Biochemist: Which surface does this nanobody cover on its target, a DUF3052 domain-containing protein from Actinomycetes?

Target: MPRTIAEKLQIRPNTEVLFGPSTPEQRALLDPLPEGVILVDGIDRDTSDVAVMFARNRDELDALLIGTFPLFTTPKAIWIGYPKGNKADINRDSIWERAEEVGWTLNGNVSLSDTWSSVRLKRQD

Starting nanobody: QLQLVESGGGLVQAGGSMRLSCAASRNIDRYLVGWHRQAPGKQRELVAKIVLELIYYADSVKGRFTISRDNTKNTVYLQMNSLKVEDTAVYYCAARSMKTLEEYWGQGTQVTVSS

Backbone model:
């Protein structure tokens, strides 16, 4: 059976996923979820296994890279979903460039749909 | 340049409440804003931060403190309930520009919790 989007994002059964604010369209990108997955908010959760956040523009990207992700302590995988094509002022290359400027690097990507993609973040060093 | 002015500090008995305000000299919609504190002889620590719709609290204040923002007044608040002697510190508002990454600090307001 092909891997689901959630499985490609390393979301496992019976785990907590730190899931940022999202539209119904963005939330639906993760369906179907593995059994027993709980989506939680709040950047101070010490039990989350994976984090999935969305950025549609430069301001939202900066809020994640500079203000949000440095506070995470438990996720083994941190993902940014972003729009494909030229519908926003960010793309994979500009996300990569900005991440490297502020202490992150990209170490994976997963297409979420025809219109959304994602990249995985890793702390430099 | 962004200027930040804290207010609302003072003396309060343990178990009491206090609200701090951080008034900004201009719109702060595109700033990452938070509260830090420094007790005598200790390093400054992050207390609370608002990032997008997510809120961070230090473990020592969870359930007792609430951060909020009123963008129409360019003001960020820290509501502090169930205060303890250990909360005694100078409290600082800090903001970081998402555009330039420059960080701005207020002069601080003293909070003293007496037993």
């Amino acid at each position: 059976m092909p891997r689901t989007i959630a499985e490609k994002l390393q979301i496992r059964p019976n785990t907590e996923v730190l899931f940022g604010p999202s539209t119904p369209e963005q939330r639906a990108l993760l369906d179907p979820l593995p059994e027993g997955v709980i989506l939680v908010d709040g950047i101070d959760r010490d039990t989350s296994d994976v984090a999935v956040m969305f950025a549609r523009n430069r301001d939202e990207l900066d809020a994640l890279l500079i203000g949000t992700f440095p506070l995470f302590t438990t996720p083994k995988a941190i993902w940014i979903g972003y729009p494909k094509g030229n519908k926003a002022d960010i793309n994979r290359d500009s996300i990569w460039e900005r991440a490297e400027e502020v202490g992150w690097t990209l170490n994976g990507n997963v297409s979420l749909s025809d219109t959304w993609s994602s990249v995985r973040l890793k702390r430099q060093d | 340049q962004l200027q930040l002015v804290e207010s609302g500090g003072g003396l309060v008995q343990a178990g009491g409440s206090m609200r701090l305000s951080c008034a900004a000299s201009r719109n702060i919609d595109r700033y990452l804003v938070g509260w830090h504190r420094q007790a005598p002889g200790k390093q400054r620590e992050l207390v609370a931060k608002i990032v997008l719709e997510l809120i961070y609290y230090a473990d020592s204040v969870k359930g007792r403190f609430t951060i909020s923002r009123d963008n129409t007044k360019n003001t960020v608040y820290l509501q502090m309930n169930s205060l303890k002697v250990e909360d005694t510190a100078v409290y600082y508002c800090a903001a970081r520009s998402m555009k330039t990454l420059e960080e701005y600090w207020g002069q601080g307001t003293q909070v003293t919790v007496s037993s």

Structural biologist: Mainly a helical stretch mixing acidic and nonpolar residues, from Asp59 to Leu71, and a loop around Ile43. Numbering is sequential along each chain. All structures and outcomes here are computed, so real binding may differ. Each variant is compared with the template, the best design so far.

Biochemist: Does Leu52Asp in CDR2 raise binding?

Structural biologist: It doesn't; it is predicted to lower it. Leu52 rests against the target's Glu60 and Ala63, while the variant has no reliable pose. Aspartate probably sacrifices nonpolar contact and puts one acid beside another.

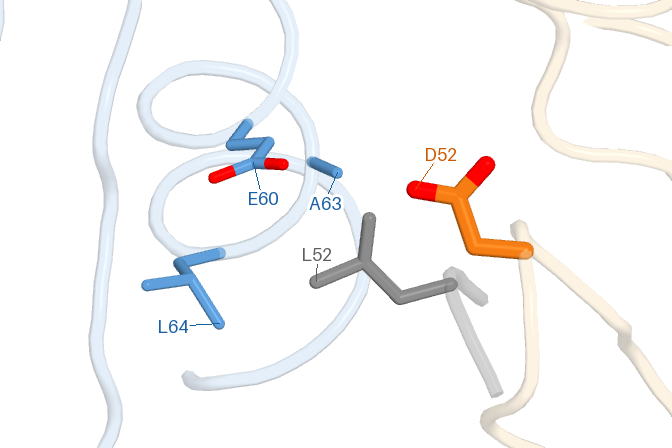
Leu52Asp is overlaid on the template's pose, with the old side chain gray, the new one orange, and target residues Glu60, Ala63 and Leu64 blue. Each close-up shows one of several predicted models, with close polar atoms joined by dashes; the discussion ignores those that don't recur across predictions.

Biochemist: Predict how Met98Trp in CDR3 affects complex formation.

Structural biologist: It is predicted to be disfavoured. Met98 lies against the target's Asp62, and with tryptophan the nanobody's placement becomes uncertain. A rigid double ring may not fit where a flexible chain does.

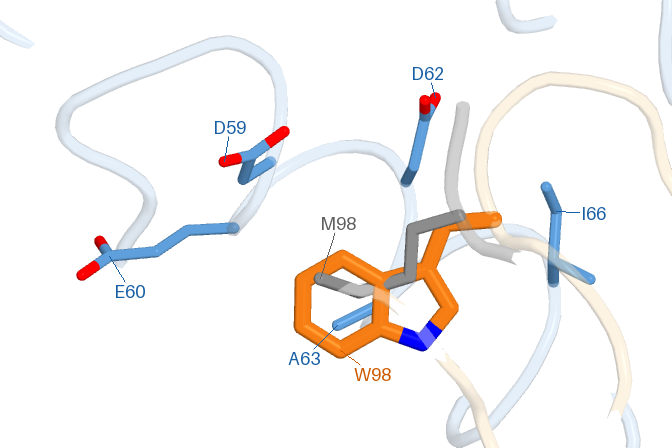
Met98Trp is shown with target residues Asp62, Ala63 and Ile66.

Biochemist: In what direction, if any, would Tyr56Arg in CDR2 move binding?

Structural biologist: Downward, in the prediction. Tyr56 meets the target's Ile43, a nonpolar partner likely to prefer a ring to a charge. Arginine's own contacts can't be assigned with confidence.

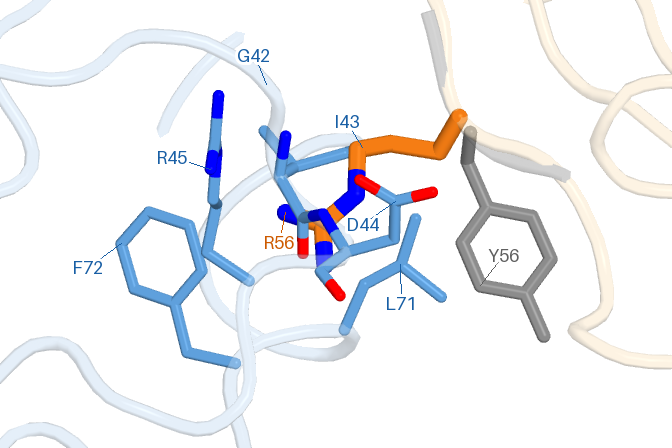
Tyr56Arg is overlaid on the template's pose near target residues Ile43, Asp44 and Leu71.

Biochemist: Say whether Val51Gln in CDR2 raises binding.

Structural biologist: No, predicted binding falls, and no convincing pose emerges. Val51 sits against Ala63 on the target's helix, where glutamine may be too long and polar.

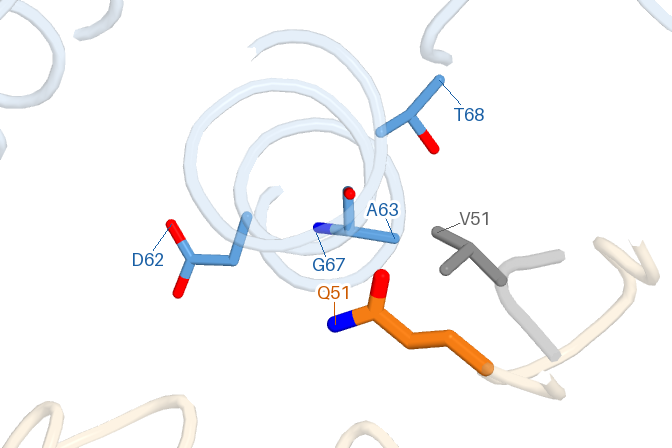
Val51Gln is shown with target residues Ala63, Gly67 and Thr68.

Biochemist: What does Ile55Phe in CDR2 do to complex formation?

Structural biologist: It is expected to leave it about the same. Isoleucine has no consistent partner, and phenylalanine only grazes the target's Ile43, probably burying little surface. The binder's Lys49 gains contact with the target's Gly67, but the edit isn't kept.

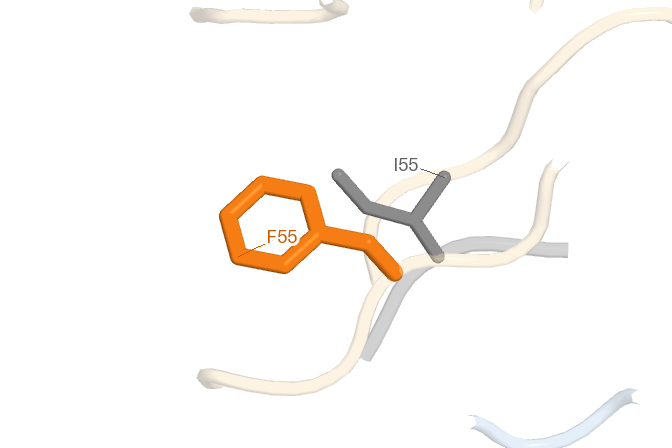
Ile55Phe is shown with no target residue close enough to draw.

Biochemist: Which way, if any, would Val51Leu with Met98Ile move binding?

Structural biologist: Downward, as modelled. The original residues meet the target's Ala63 and Asp62 respectively, while the variant can't be placed reliably. Staying nonpolar seems insufficient, though this pair alone can't apportion blame.

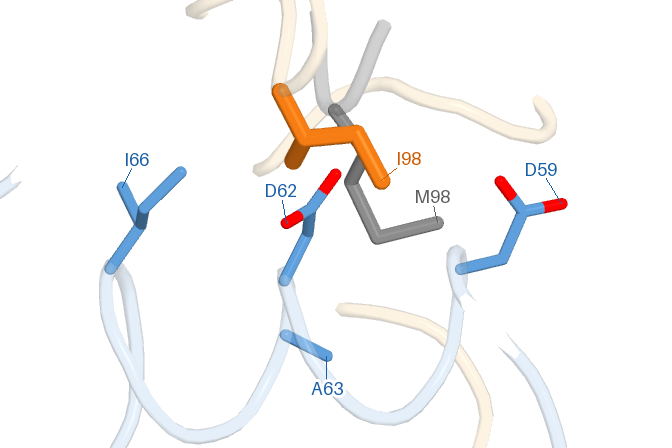
Met98Ile is shown with target residues Asp62, Ala63 and Ile66.

Biochemist: Does Tyr56Ala raise binding?

Structural biologist: It doesn't; computed binding drops, and the pose is uncertain. Alanine removes the ring that covers the target's Ile43. Together with the arginine result, that suggests a need for broad nonpolar surface.

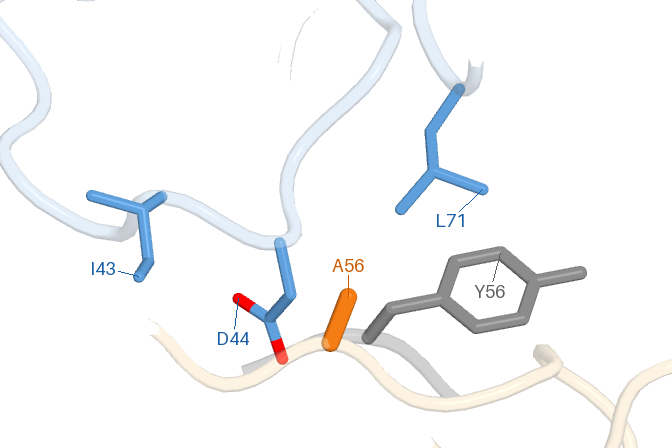
Tyr56Ala is shown with target residues Ile43, Asp44 and Leu71.

Biochemist: Predict the effect of Val51Ser on complex formation.

Structural biologist: It is predicted to be disfavoured, with no dependable pose. Small, polar serine probably can't replace valine's methyl groups against the target's Ala63, so excess size isn't the only concern.

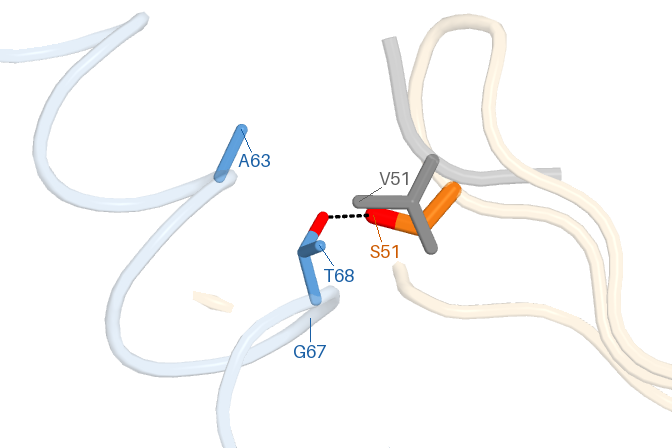
Val51Ser is shown with target residues Ala63, Gly67 and Thr68.

Biochemist: Where, if anywhere, would Leu52His move binding?

Structural biologist: Downward, by prediction, and the arrangement is unresolved. Like aspartate, histidine is more polar than leucine and may be a poorer match for the target's Ala63 and the carbon stem of its Glu60.

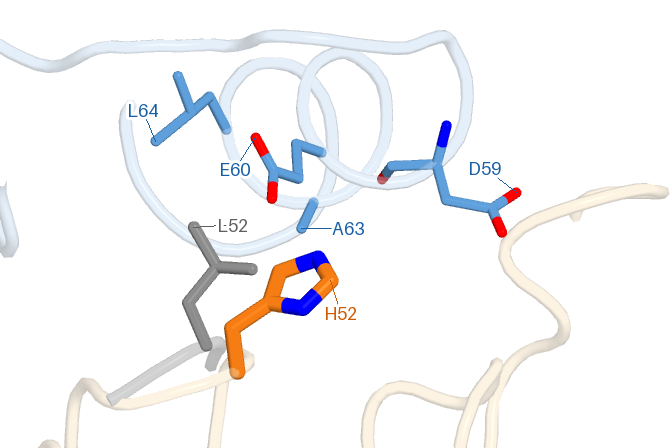
Leu52His is overlaid on the template's pose near target residues Glu60, Ala63 and Leu64.

Biochemist: Say whether Val51Phe raises binding.

Structural biologist: No, it is expected to lower it, leaving no trustworthy pose. Valine lies against the target's small Ala63, close to the helix backbone, where a ring may lack room.

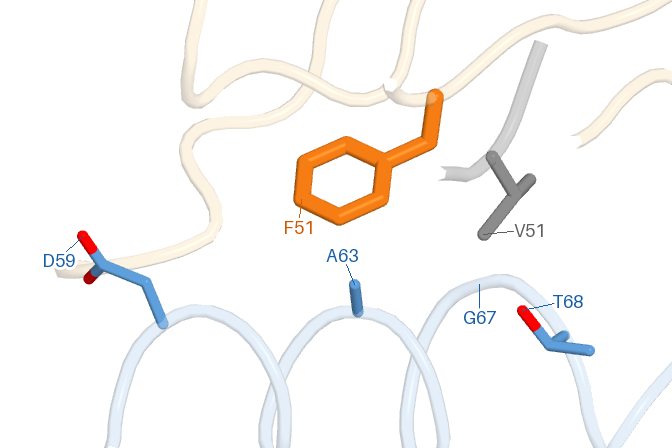
Val51Phe is overlaid on the template's pose near target residues Ala63, Gly67 and Thr68.

Biochemist: How does complex formation fare with Tyr57Met in CDR2?

Structural biologist: It is predicted to be essentially unaffected, so the template stays. Either residue only brushes the target's Asp44. The binder's Tyr56 picks up contact with that aspartate, without evident benefit.

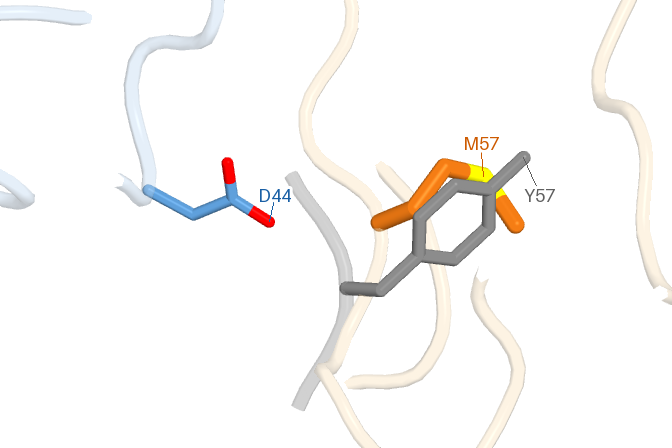
Tyr57Met is shown with target residue Asp44.

Biochemist: In what direction, if any, would Val51Leu alone move binding?

Structural biologist: Downward, as computed, even without Met98Ile. Valine's contact with the target's Ala63 gives way to an uncertain pose. Leucine is just one carbon larger, which suggests a close fit around valine's shape.

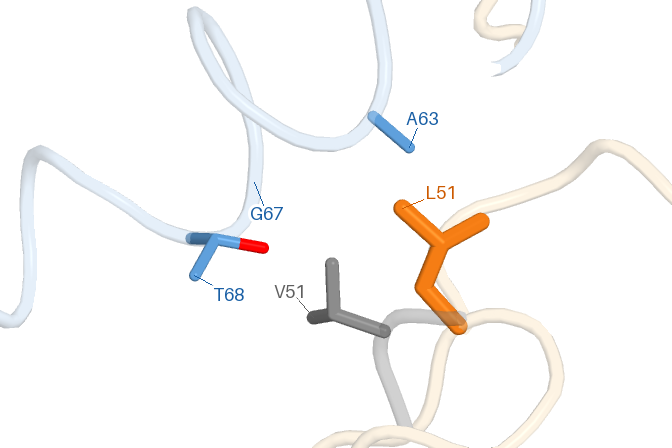
Val51Leu is overlaid on the template's pose near target residues Ala63, Gly67 and Thr68.

Biochemist: Does Leu32Val in CDR1, together with Tyr56Trp, raise binding?

Structural biologist: It does, by a large predicted margin, and this becomes the template. Leu32 contacts the target's Ile66 and Gly67, whereas valine keeps only Gly67. Trp56 retains the target's Ile43 and also reaches its Leu71. The larger ring plausibly bridges loop and helix, but neither edit appears alone, so the credit belongs to the pair.

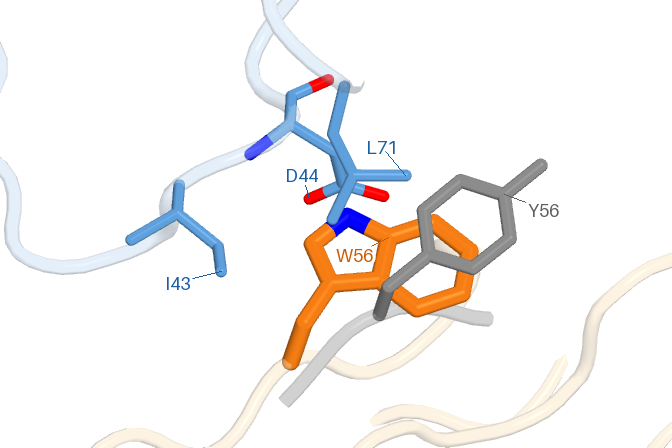
Tyr56Trp is shown with target residues Ile43, Asp44 and Leu71.

Biochemist: Predict how Arg96Ile in CDR3 affects complex formation.

Structural biologist: Little change is predicted, and the edit isn't kept. Arginine has no steady partner, and isoleucine skims the target's Ile66, probably too lightly to matter. The binder's framework Asp59 also comes near the target's like-charged Asp46.

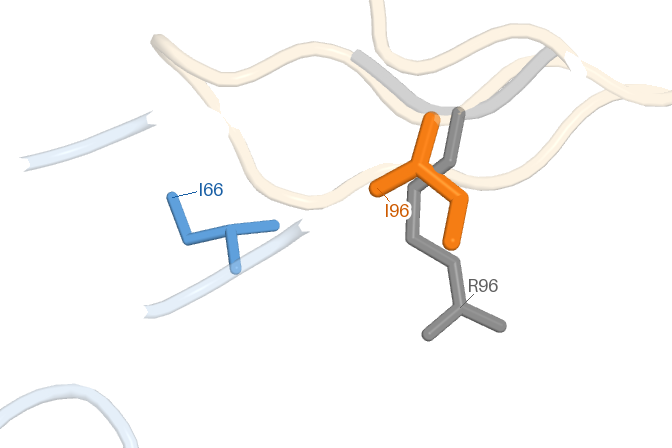
Arg96Ile is shown with target residue Ile66.

Biochemist: Which way, if any, would Lys99Arg in CDR3 move binding?

Structural biologist: Upward, in the prediction, so it joins the template. Lysine makes no consistent contact, and arginine only just reaches the target's Arg98, which hardly explains the gain. Elsewhere, the binder's Tyr57 gains a backbone hydrogen bond to the target's Asp44. That may help, although the binder's Asp59 again approaches the target's Asp46.

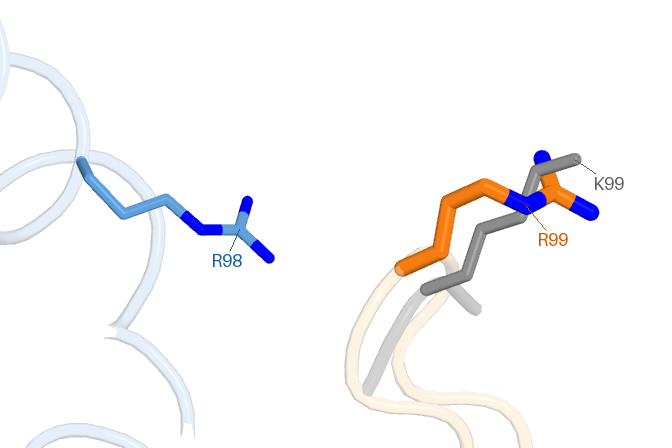
Lys99Arg is shown with target residue Arg98.

Biochemist: Say whether Ile55Ala with Tyr57His raises binding.

Structural biologist: No, predicted binding falls sharply, and the template stays. Ile55 grazes the target's Ile43 and Asp44, alanine only Ile43. His57 remains near the target's Asp44 but lacks Tyr57's backbone hydrogen bond, and the binder's framework Lys62 loses its salt bridge to the same aspartate. The hold on this loop probably loosens, though neither edit can be singled out.

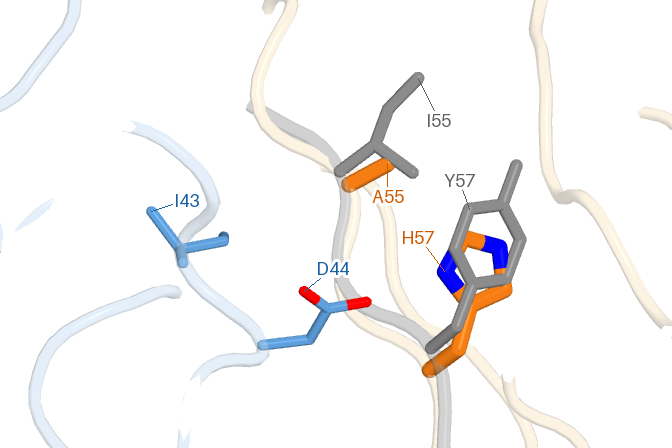
Ile55Ala and Tyr57His are shown with target residues Ile43 and Asp44.

Biochemist: What does Lys49Ser in CDR2 do to complex formation?

Structural biologist: It is predicted to favour it, and the edit is kept. Lysine presses against the target's Leu71, while serine scarcely reaches it, and the binder's Val32 gains contact with the target's Ile66. Removing a long, charged chain from a nonpolar patch may let its neighbours settle closer.

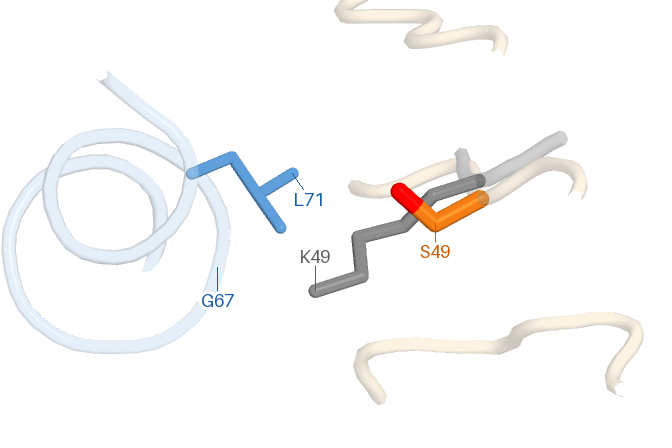
Lys49Ser is shown with target residues Gly67 and Leu71.

Biochemist: Which design ranks best overall?

Structural biologist: The one carrying Leu32Val, Lys49Ser, Tyr56Trp and Lys99Arg. It ranks far above the start and has a confidently predicted interface.

Its sequence: QLQLVESGGGLVQAGGSMRLSCAASRNIDRYVVGWHRQAPGKQRELVASIVLELIWYADSVKGRFTISRDNTKNTVYLQMNSLKVEDTAVYYCAARSMRTLEEYWGQGTQVTVSS

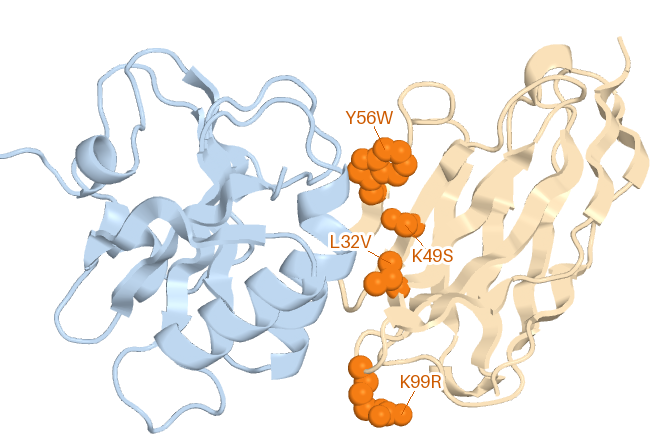
The whole final complex shows the target in pale blue and the binder in pale orange, with side chains that differ from the start as orange spheres.

Biochemist: So what does this target want from a binder?

Structural biologist: The predictions favour closely fitted nonpolar side chains along its helix: the binder's Val32 on the target's Ile66 and Gly67, Val51 on its Ala63 and Gly67, Leu52 on its Glu60 and Ala63, and flexible Met98 on its Asp62 and Ala63. A broad ring, Trp56, favoured together with Val32, spans the target's Ile43 and Leu71. The binder's Leu54 and Leu101 extend the nonpolar contact, though no variant tests them.

Polar contacts complete the modelled interface, with the binder's Arg30 pairing with the target's Asp59, and the binder's Tyr57 and Lys62 holding the target's Asp44. Serine is preferred over lysine at binder position 49, as is arginine at 99, for less clear reasons.

On the binder, the predictions argue against resizing Val51, making Leu52 polar, removing the ring at 56, putting tryptophan at 98, or disturbing the residues that hold the target's Asp44.